# Designing a minibinder against orotate phosphoribosyltransferase

The target is orotate phosphoribosyltransferase, an enzyme of pyrimidine synthesis, from the fungal group Agaricomycotina. The site is largely polar, with loops offering hydrogen-bonding groups beside charged helical residues.

Target sequence: MTTSSLPNYKSQLIEHAMSVDALKFGTFTLKSGRISPYFFNAGLLCTGPILATLASAYAATIIEAQSSSPSSNALPKFDVLFGPAYKGIPFASTTALLLHTQHNIQVGFAYDRKEAKDHGEGGMMVGVPVQGKKVVILDDVMTSGKAVRGAIDTVKANGGEVVGVVQALDREEVGQDGVSSTVKEVEDLVGQGRVQSILKMRDLMIWLEKNGMQKELTDMREYWQQYGLKN

Starting binder, 83 residues: ETLEELEEDLEEIKRRYVRRSRNTVRRLEEIEEDQEEMAQEQNPDPKEQERLAREYARLQKIKNRYTRRYQRLVARRVRRYLQ

The two are predicted to dock like this:
């Protein structure tokens, strides 16, 4: 049985992202050369109202993932949200704020710099020290996973433990080899079930169906048939 | 020869292709992200842009060789079954 309803935090994010053109349906050429029926640009998620919606959705996703049974507990309790520079920084800070104000959960946040101040390589950690802490990384869309893998390495090098990743959108599509999954590869690093997403491509299809957008839904289903992660 | 034997052999050919090509494909995907990020920079380093472009072109040739070999193996195996 497949449910066709979405939690409010998912539908609110979809609708708000569309209102600011961060999420569009249509015909888009991705950098990979694939012709996508939709486009998501997290760079447009940059005003107070949309950041509130996005941070509330990150917080709700975290709470939902932590409420799973112990045998399927996807996300443990953690101490620090880590935002890889640069886009992840506001995500980590605003989500830590809303975890406090909306859910009475106290976590710190941290990030790195892409460049050292004195011409050395590597970023300097800023925020709550991660030494001895459990860390969750926030990202917008994991495509190759380079940013997340780099953040995992940085947190480990500073004595922290990455216990999860939460991304804004999982496109649920195969890599350019036609079979690989970045989500699965990152789960091999942080643990099974510990890569969580606010939205998945399937959530977008549910939303389109509920809103009677049959042309867009058909295009999404055709794209899924061609590039969707199987099994 | 049976359809089940064909399907098993095709799955092995696919597993071999993925195993051999995955590191190349992952590196291509990473370079694409680096190139997108550099395209948004105010003053991207032209030496680094050229280095990434050369590495991308080299890896794309390697990926294409894996893909052509895979396609040939699949075609040959299917042809054997159809005889």
């Amino acid at each position: 049985m497949t449910t066709s309803s979405l939690p409010n935090y998912k539908s609110q994010l979809i609708e708000h992202a569309m209102s600011v053109d961060a999420l569009k349906f249509g015909t888009f050429t991705l950098k990979s050369g694939r012709i996508s029926p939709y486009f998501f640009n997290a760079g447009l998620l940059c005003t107070g109202p949309i950041l509130a919606t996005l941070a509330s959705a990150y917080a709700a996703t975290i709470i939902e993932a932590q409420s799973s049974s112990p045998s399927s507990n996807a996300l443990p309790k953690f101490d620090v949200l880590f935002g890889p520079a640069y886009k992840g920084i506001p995500f980590a800070s605003t989500t830590a704020l809303l975890l406090h104000t909306q859910h009475n959960i106290q976590v710190g946040f941290a990030y790195d710099r892409k460049e050292a101040k004195d011409h050395g390589e590597g970023g300097m950690m800023v925020g709550v020290p991660v030494q001895g802490k459990k860390v969750v990384i926030l990202d917008d869309v994991m495509t190759s996973g380079k940013a997340v893998r780099g953040a995992i390495d940085t947190v480990k090098a500073n004595g922290g433990e990455v216990v999860g990743v939460v991304q804004a959108l999982d496109r649920e599509e195969v890599g350019q080899d036609g079979v690989s999954s970045t989500v699965k590869e990152v789960e091999d690093l942080v643990g099974q079930g510990r890569v969580q997403s606010i939205l998945k491509m399937r959530d977008l299809m549910i939303w389109l169906e509920k809103n009677g957008m049959q042309k867009e839904l058909t295009d999404m289903r055709e794209y899924w048939q061609q590039y969707g992660l199987k099994n | 020869e049976t359809l089940e034997e064909l399907e098993e052999d095709l799955e092995e050919i696919k597993r071999r292709y993925v195993r051999r090509s995955r590191n190349t494909v992952r590196r291509l995907e990473e370079i694409e992200e680096d190139q997108e990020e550099m395209a948004q920079e105010q003053n991207p380093d032209p030496k680094e842009q050229e280095r990434l472009a050369r590495e991308y072109a080299r890896l794309q040739k390697i990926k294409n060789r894996y893909t052509r070999r895979y396609q040939r193996l699949v075609a040959r195996r299917v042809r054997r079954y159809l005889q």

Initially, the binder makes contact through helix 1. Its acidic E30, D34 and E37 pair with target R149, K146 and K114, respectively, while its R22 and R26 pair with target E185.

All structures and binding outcomes here are computed with a model, not measured. Each trial mutates the reference, the best design so far, beginning with the starting binder.

## Trial 1

K14W+V25L+E32S is predicted to bind more weakly and is dropped. In the reference, these helix 1 residues meet a target loop: K14 rests on target V179, V25 lies against target Q176 and D177, and E32 hydrogen-bonds to that Q176. The variant cannot be placed reliably. Added bulk or a lost hydrogen bond might be responsible.

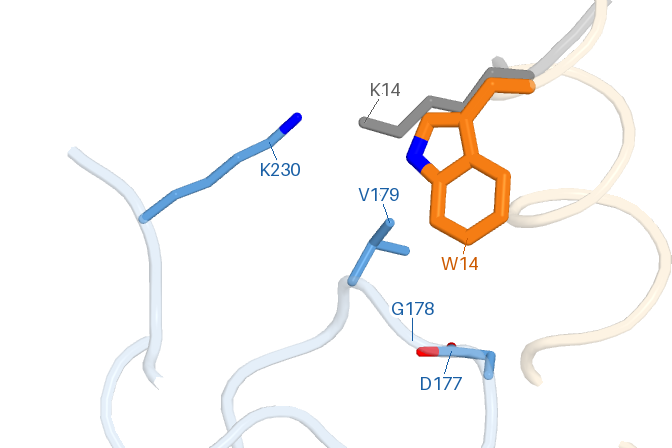
K14W near target V179, overlaid on the reference pose, with the old side chain gray, the new one orange and target residues blue. Dashes in these pictures mark polar contacts in a single prediction; the description keeps to bonds found in a majority of the models.

## Trial 2

E29G+E33D leaves predicted affinity about the same, so the reference stands. Glycine gives up most of binder E29's contact with target S144 and Q176. One helical turn along, the shorter D33 keeps the hydrogen bonds to target T143 and S144, suggesting that either carboxylate suits this hydroxyl-bearing loop.

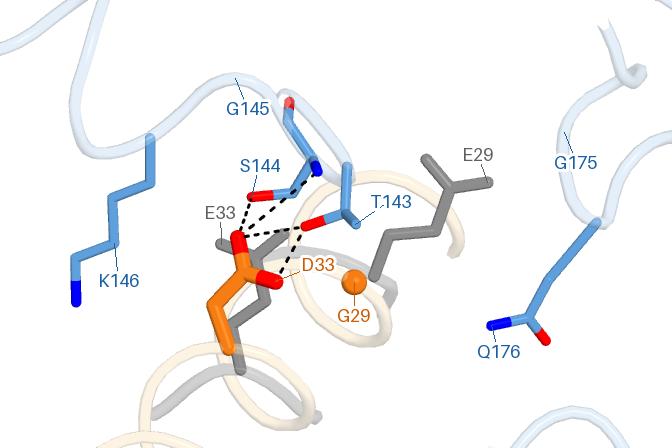
E29G+E33D beside target T143, S144 and Q176.

## Trial 3

With K63R, the modelled interaction is essentially unchanged, and the mutation is not kept. On helix 2, lysine only grazes target Q176, whereas arginine hydrogen-bonds to it. An extra hydrogen bond need not bring a net gain.

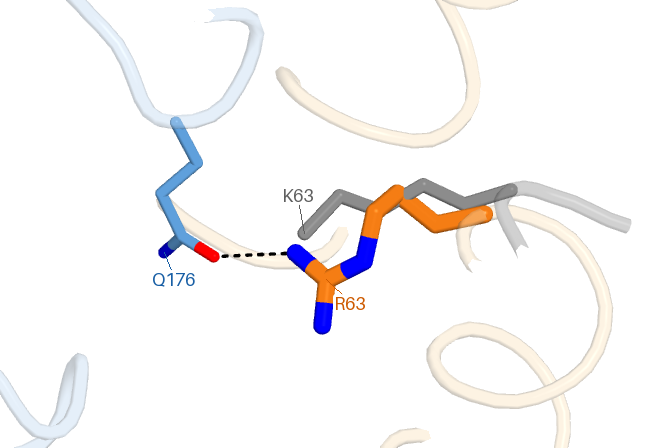
K63R beside target Q176.

## Trial 4

E30R+E37L is expected to be a weaker binder and is discarded. It removes the helix 1 carboxylates that form salt bridges with target R149 and K114. No dependable pose emerges, but an arginine facing target K146 and R149 would plausibly be repelled.

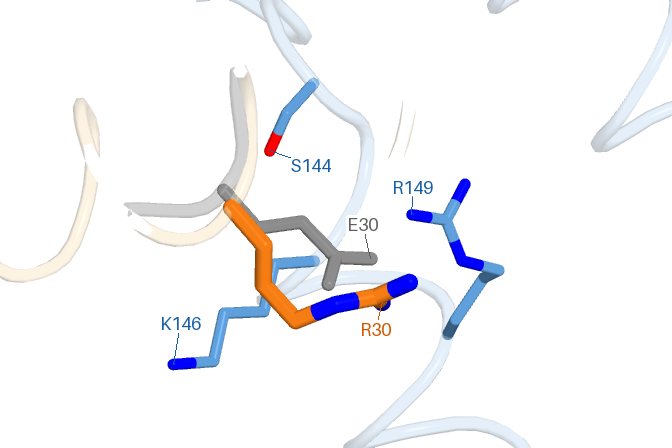
E30R overlaid on the reference pose, near target K146 and R149.

## Trial 5

N23R+Q40F+R80E makes little difference to predicted affinity, and the reference stays. F40, on helix 1, gains contact with target G43, while binder positions 23 and 80 make no lasting contact before or after. Packing against target S144 shifts from binder E33 to E30.

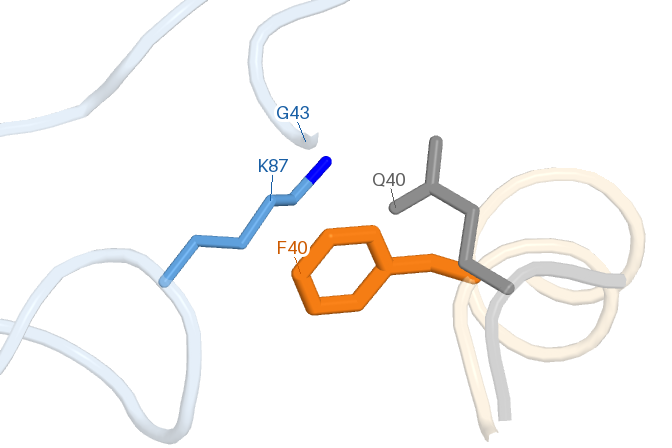
Q40F near target G43 and K87, with the old binder overlaid on the new pose.

## Trial 6

Predicted affinity decreases with E1D+E29W+A53E, which is set aside. Of the replaced residues, only E29 steadily engages the target, lying against S144 and Q176 and hydrogen-bonding to the latter's backbone. Tryptophan may be too bulky here, though the variant's placement is uncertain and the other mutations could contribute.

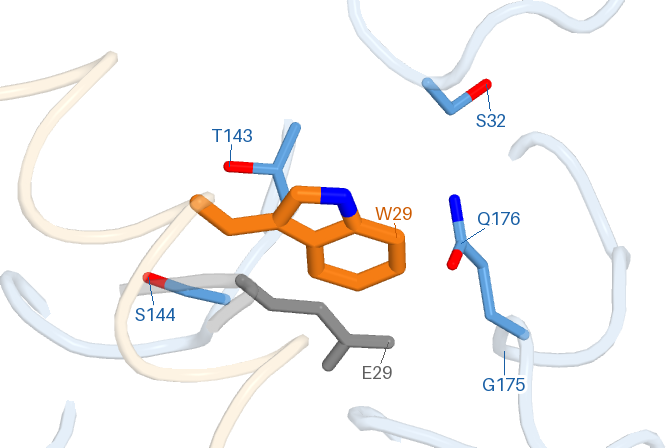
E29W beside target S144 and Q176.

## Trial 7

E29G+Q40N is predicted to bind about as tightly as the reference and is not adopted. G29 only brushes target S144, and N40, like the glutamine before it, has no steady partner. Binder L28 and Y56 gain contacts with target Q176, perhaps offsetting losses that include binder R22's salt bridge.

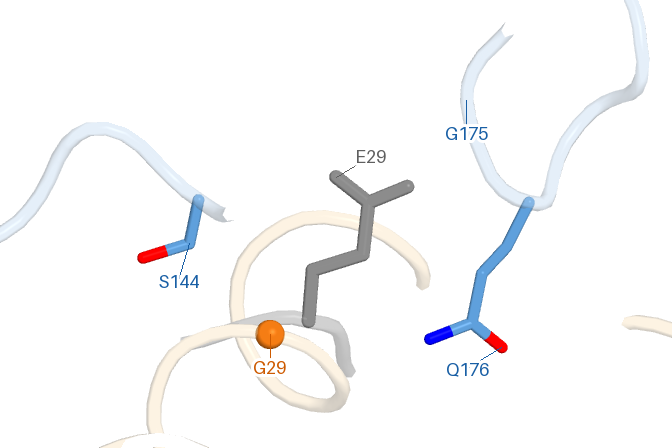
E29G near target S144, G175 and Q176.

## Trial 8

The modelled interaction gets weaker with E30T, so glutamate stays. Binder E30 lies along target K146 and pairs with target R149. The variant has no trustworthy pose, but threonine lacks both reach and charge, and is less suited to a helix. Any of these could matter.

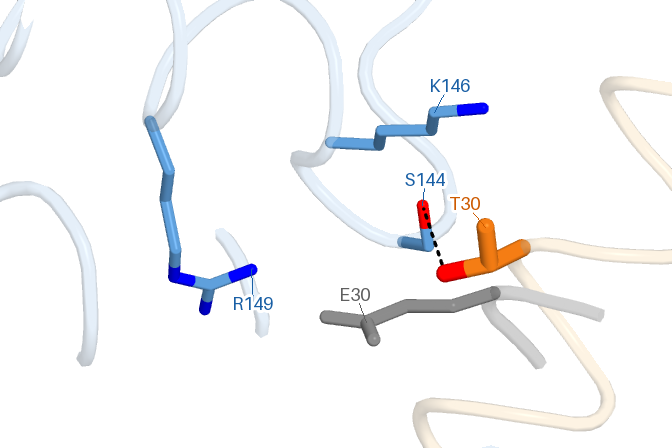
E30T beside target K146 and R149.

## Trial 9

V25K is predicted to bind more weakly and is rejected. This helix 1 valine sits against target Q176 and D177. Lysine might seem a natural partner for the aspartate, yet the variant cannot be positioned with confidence. Together with trial 1, this suggests that a compact side chain fits best.

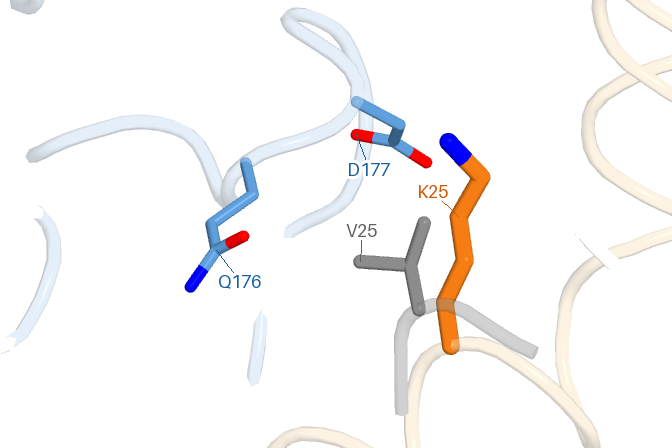
V25K beside target Q176 and D177.

## Trial 10

Y17H+E33D+Q40N is predicted to bind more tightly and becomes the reference. Along helix 1, H17 hydrogen-bonds to the backbone of target D177, a residue tyrosine only skimmed. D33 still bonds to target T143 and S144, and N40 lightly contacts target N41 and G43. Elsewhere, binder Y56 engages target K31 and binder R22 loses its salt bridge. Histidine's new bond is a plausible cause, but no variant isolates it.

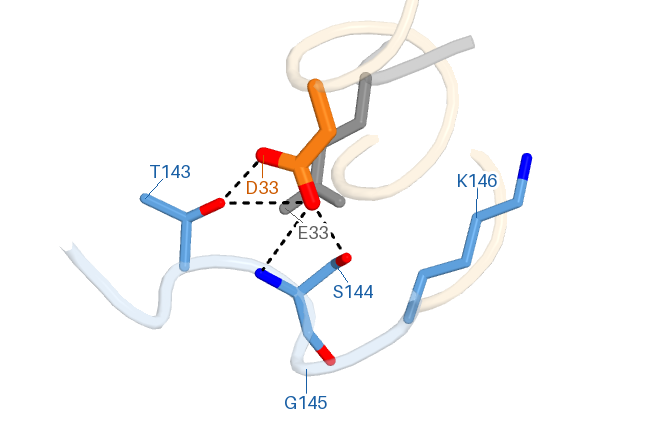
E33D beside target T143 and S144.

## Trial 11

K14E+S21D+R26Q is expected to be a far weaker binder and is abandoned. In the reference, binder K14 contacts target V179, S21 sits at the edge of target D177, and R26 pairs with target E185. No reliable pose is found, but making this stretch of helix 1 more negative may repel those two target acids.

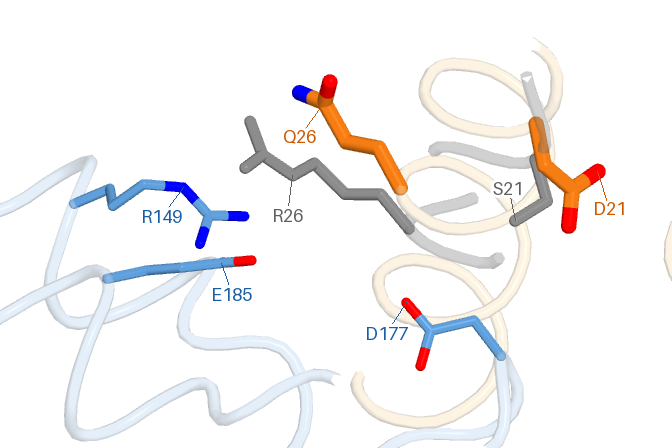
S21D+R26Q overlaid on the reference pose, near target R149, D177 and E185.

## Trial 12

Predicted affinity increases with E36Q+A53D, and both mutations are carried forward. Neither position had a steady partner. Now Q36 on helix 1 hydrogen-bonds to target N41, and D53 on helix 2 forms a salt bridge with target K31. The amide pairing, the charge pairing or both may account for the gain.

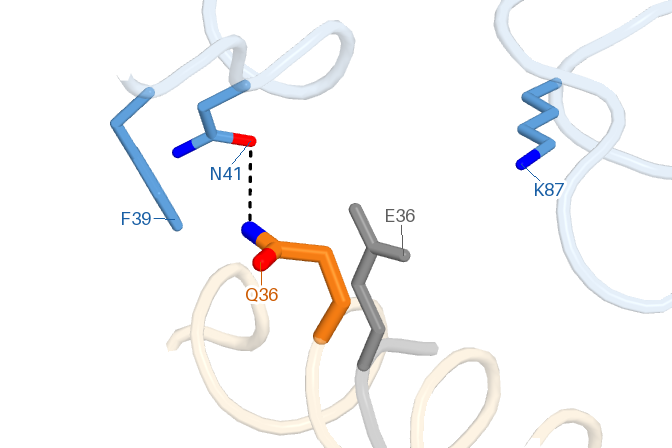
E36Q near target F39, N41 and K87.

## Trial 13

With Q35A, the modelled interaction gets stronger, giving a new reference. Both side chains rest against target K31. Binder Y56 and Q60 gain contacts with target S32, and binder Y70 with target V179, while binder E30 and D34 lose their salt bridges. A small, helix-favoring alanine on helix 1 may let helix 2 settle closer to the target.

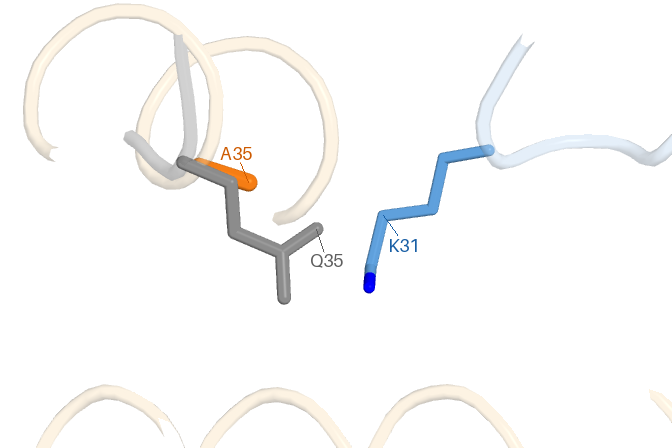
Q35A beside target K31.

## Trial 14

L28M+K63R is expected to be a stronger binder and takes over as the reference. From helix 1, M28 reaches target Q176, which leucine did not steadily contact. From helix 2, R63 replaces a glancing contact with packing and hydrogen bonds to that glutamine's side chain and backbone. K63R alone was neutral in trial 3, so the gain may depend on methionine or on the intervening mutations.

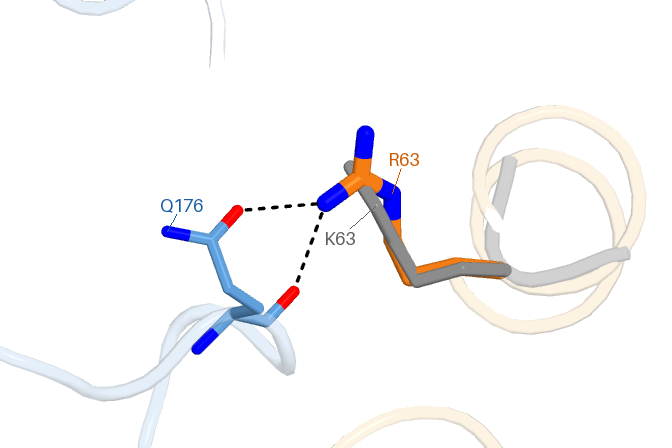
K63R next to target Q176.

## Trial 15

M28L+E29G is predicted to bind more weakly, so the reference holds. Leucine still touches target Q176, but glycine loses E29's contacts there, and binder R63 also loses its bond to that backbone. New contacts from binder V18 and Y56 apparently do not compensate. Since E29G was tolerated in trials 2 and 7, the cost may reflect losing methionine or the changed surroundings.

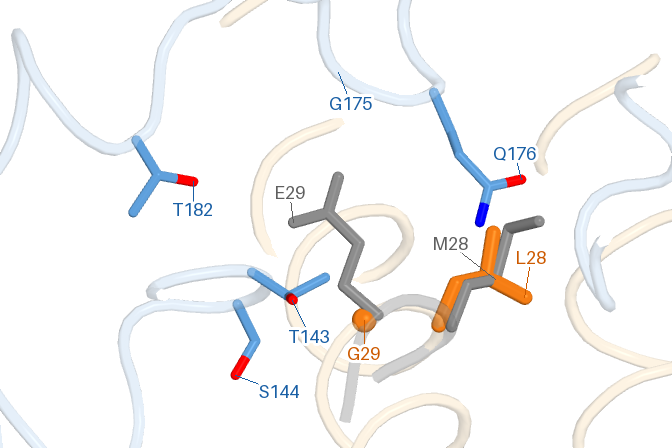
M28L+E29G near target S144 and Q176.

## Trial 16

With R26E, predicted affinity decreases, and arginine is retained. On helix 1, R26 lies against the like-charged target R149 while pairing with target E185. Glutamate pairs with R149 instead, and binder H17 loses its packing against target D177. The original contacts appear to be worth more than relief from the repulsion.

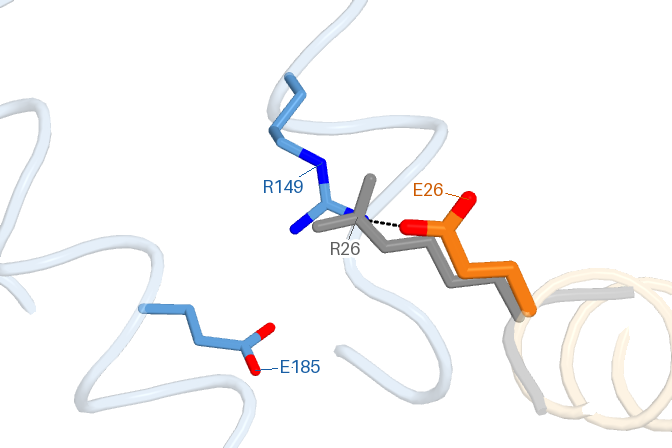
R26E beside target R149 and E185.

## Trial 17

The modelled interaction gets weaker with D33N+D53E, and neither mutation is kept. N33 loses aspartate's hydrogen bonds to target T143 and S144, while the longer E53 loses the salt bridge to target K31. Charge may matter at the first position and length at the second, but their effects are not separated.

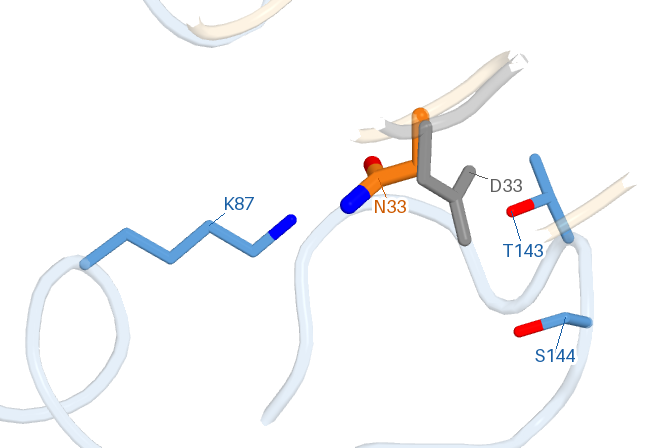
D33N near target K87, T143 and S144.

## The final design

The best design comes from trial 14 and carries Y17H+L28M+E33D+Q35A+E36Q+Q40N+A53D+K63R. It is predicted to bind far more tightly than the start, with a confidently modelled interface.

Final sequence: ETLEELEEDLEEIKRRHVRRSRNTVRRMEEIEDDAQEMANEQNPDPKEQERLDREYARLQKIRNRYTRRYQRLVARRVRRYLQ

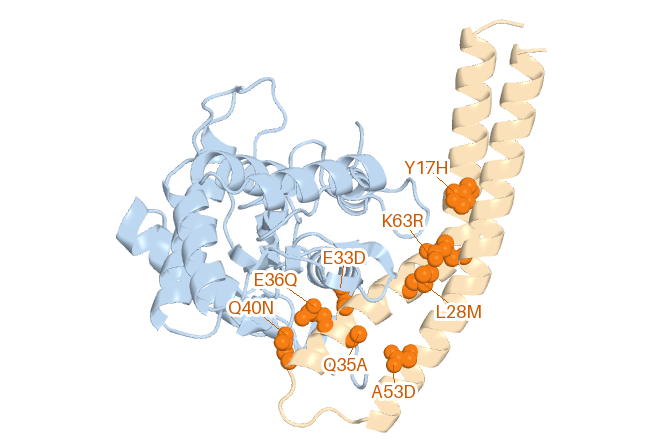
The final complex, with the target pale blue, the binder pale orange and side chains that differ from the start as orange spheres.

## What this target wants

The predictions favor a binder that engages the target's loops with both helices. Target Q176 is surrounded by the binder's compact V25, flexible M28, and hydrogen-bonding E29 and R63. Nearby, binder H17 bonds to the backbone of target D177, and binder K14 and Y70 cover target V179.

Elsewhere, they favor a carboxylate at binder position 33 for target T143 and S144, amides at 36 and 40 for target N41, and a small A35 and short, acidic D53 beside target K31. Binder R26 and E37 keep salt bridges with target E185 and K114, and binder E30 lies against target K146. Several of these preferences rest on combined mutations.

The predictions argue against longer side chains at binder position 25, against replacing E30, and against added negative charge around positions 14, 21 and 26. More tentatively, they disfavor tryptophan at 29 and a neutral amide at 33.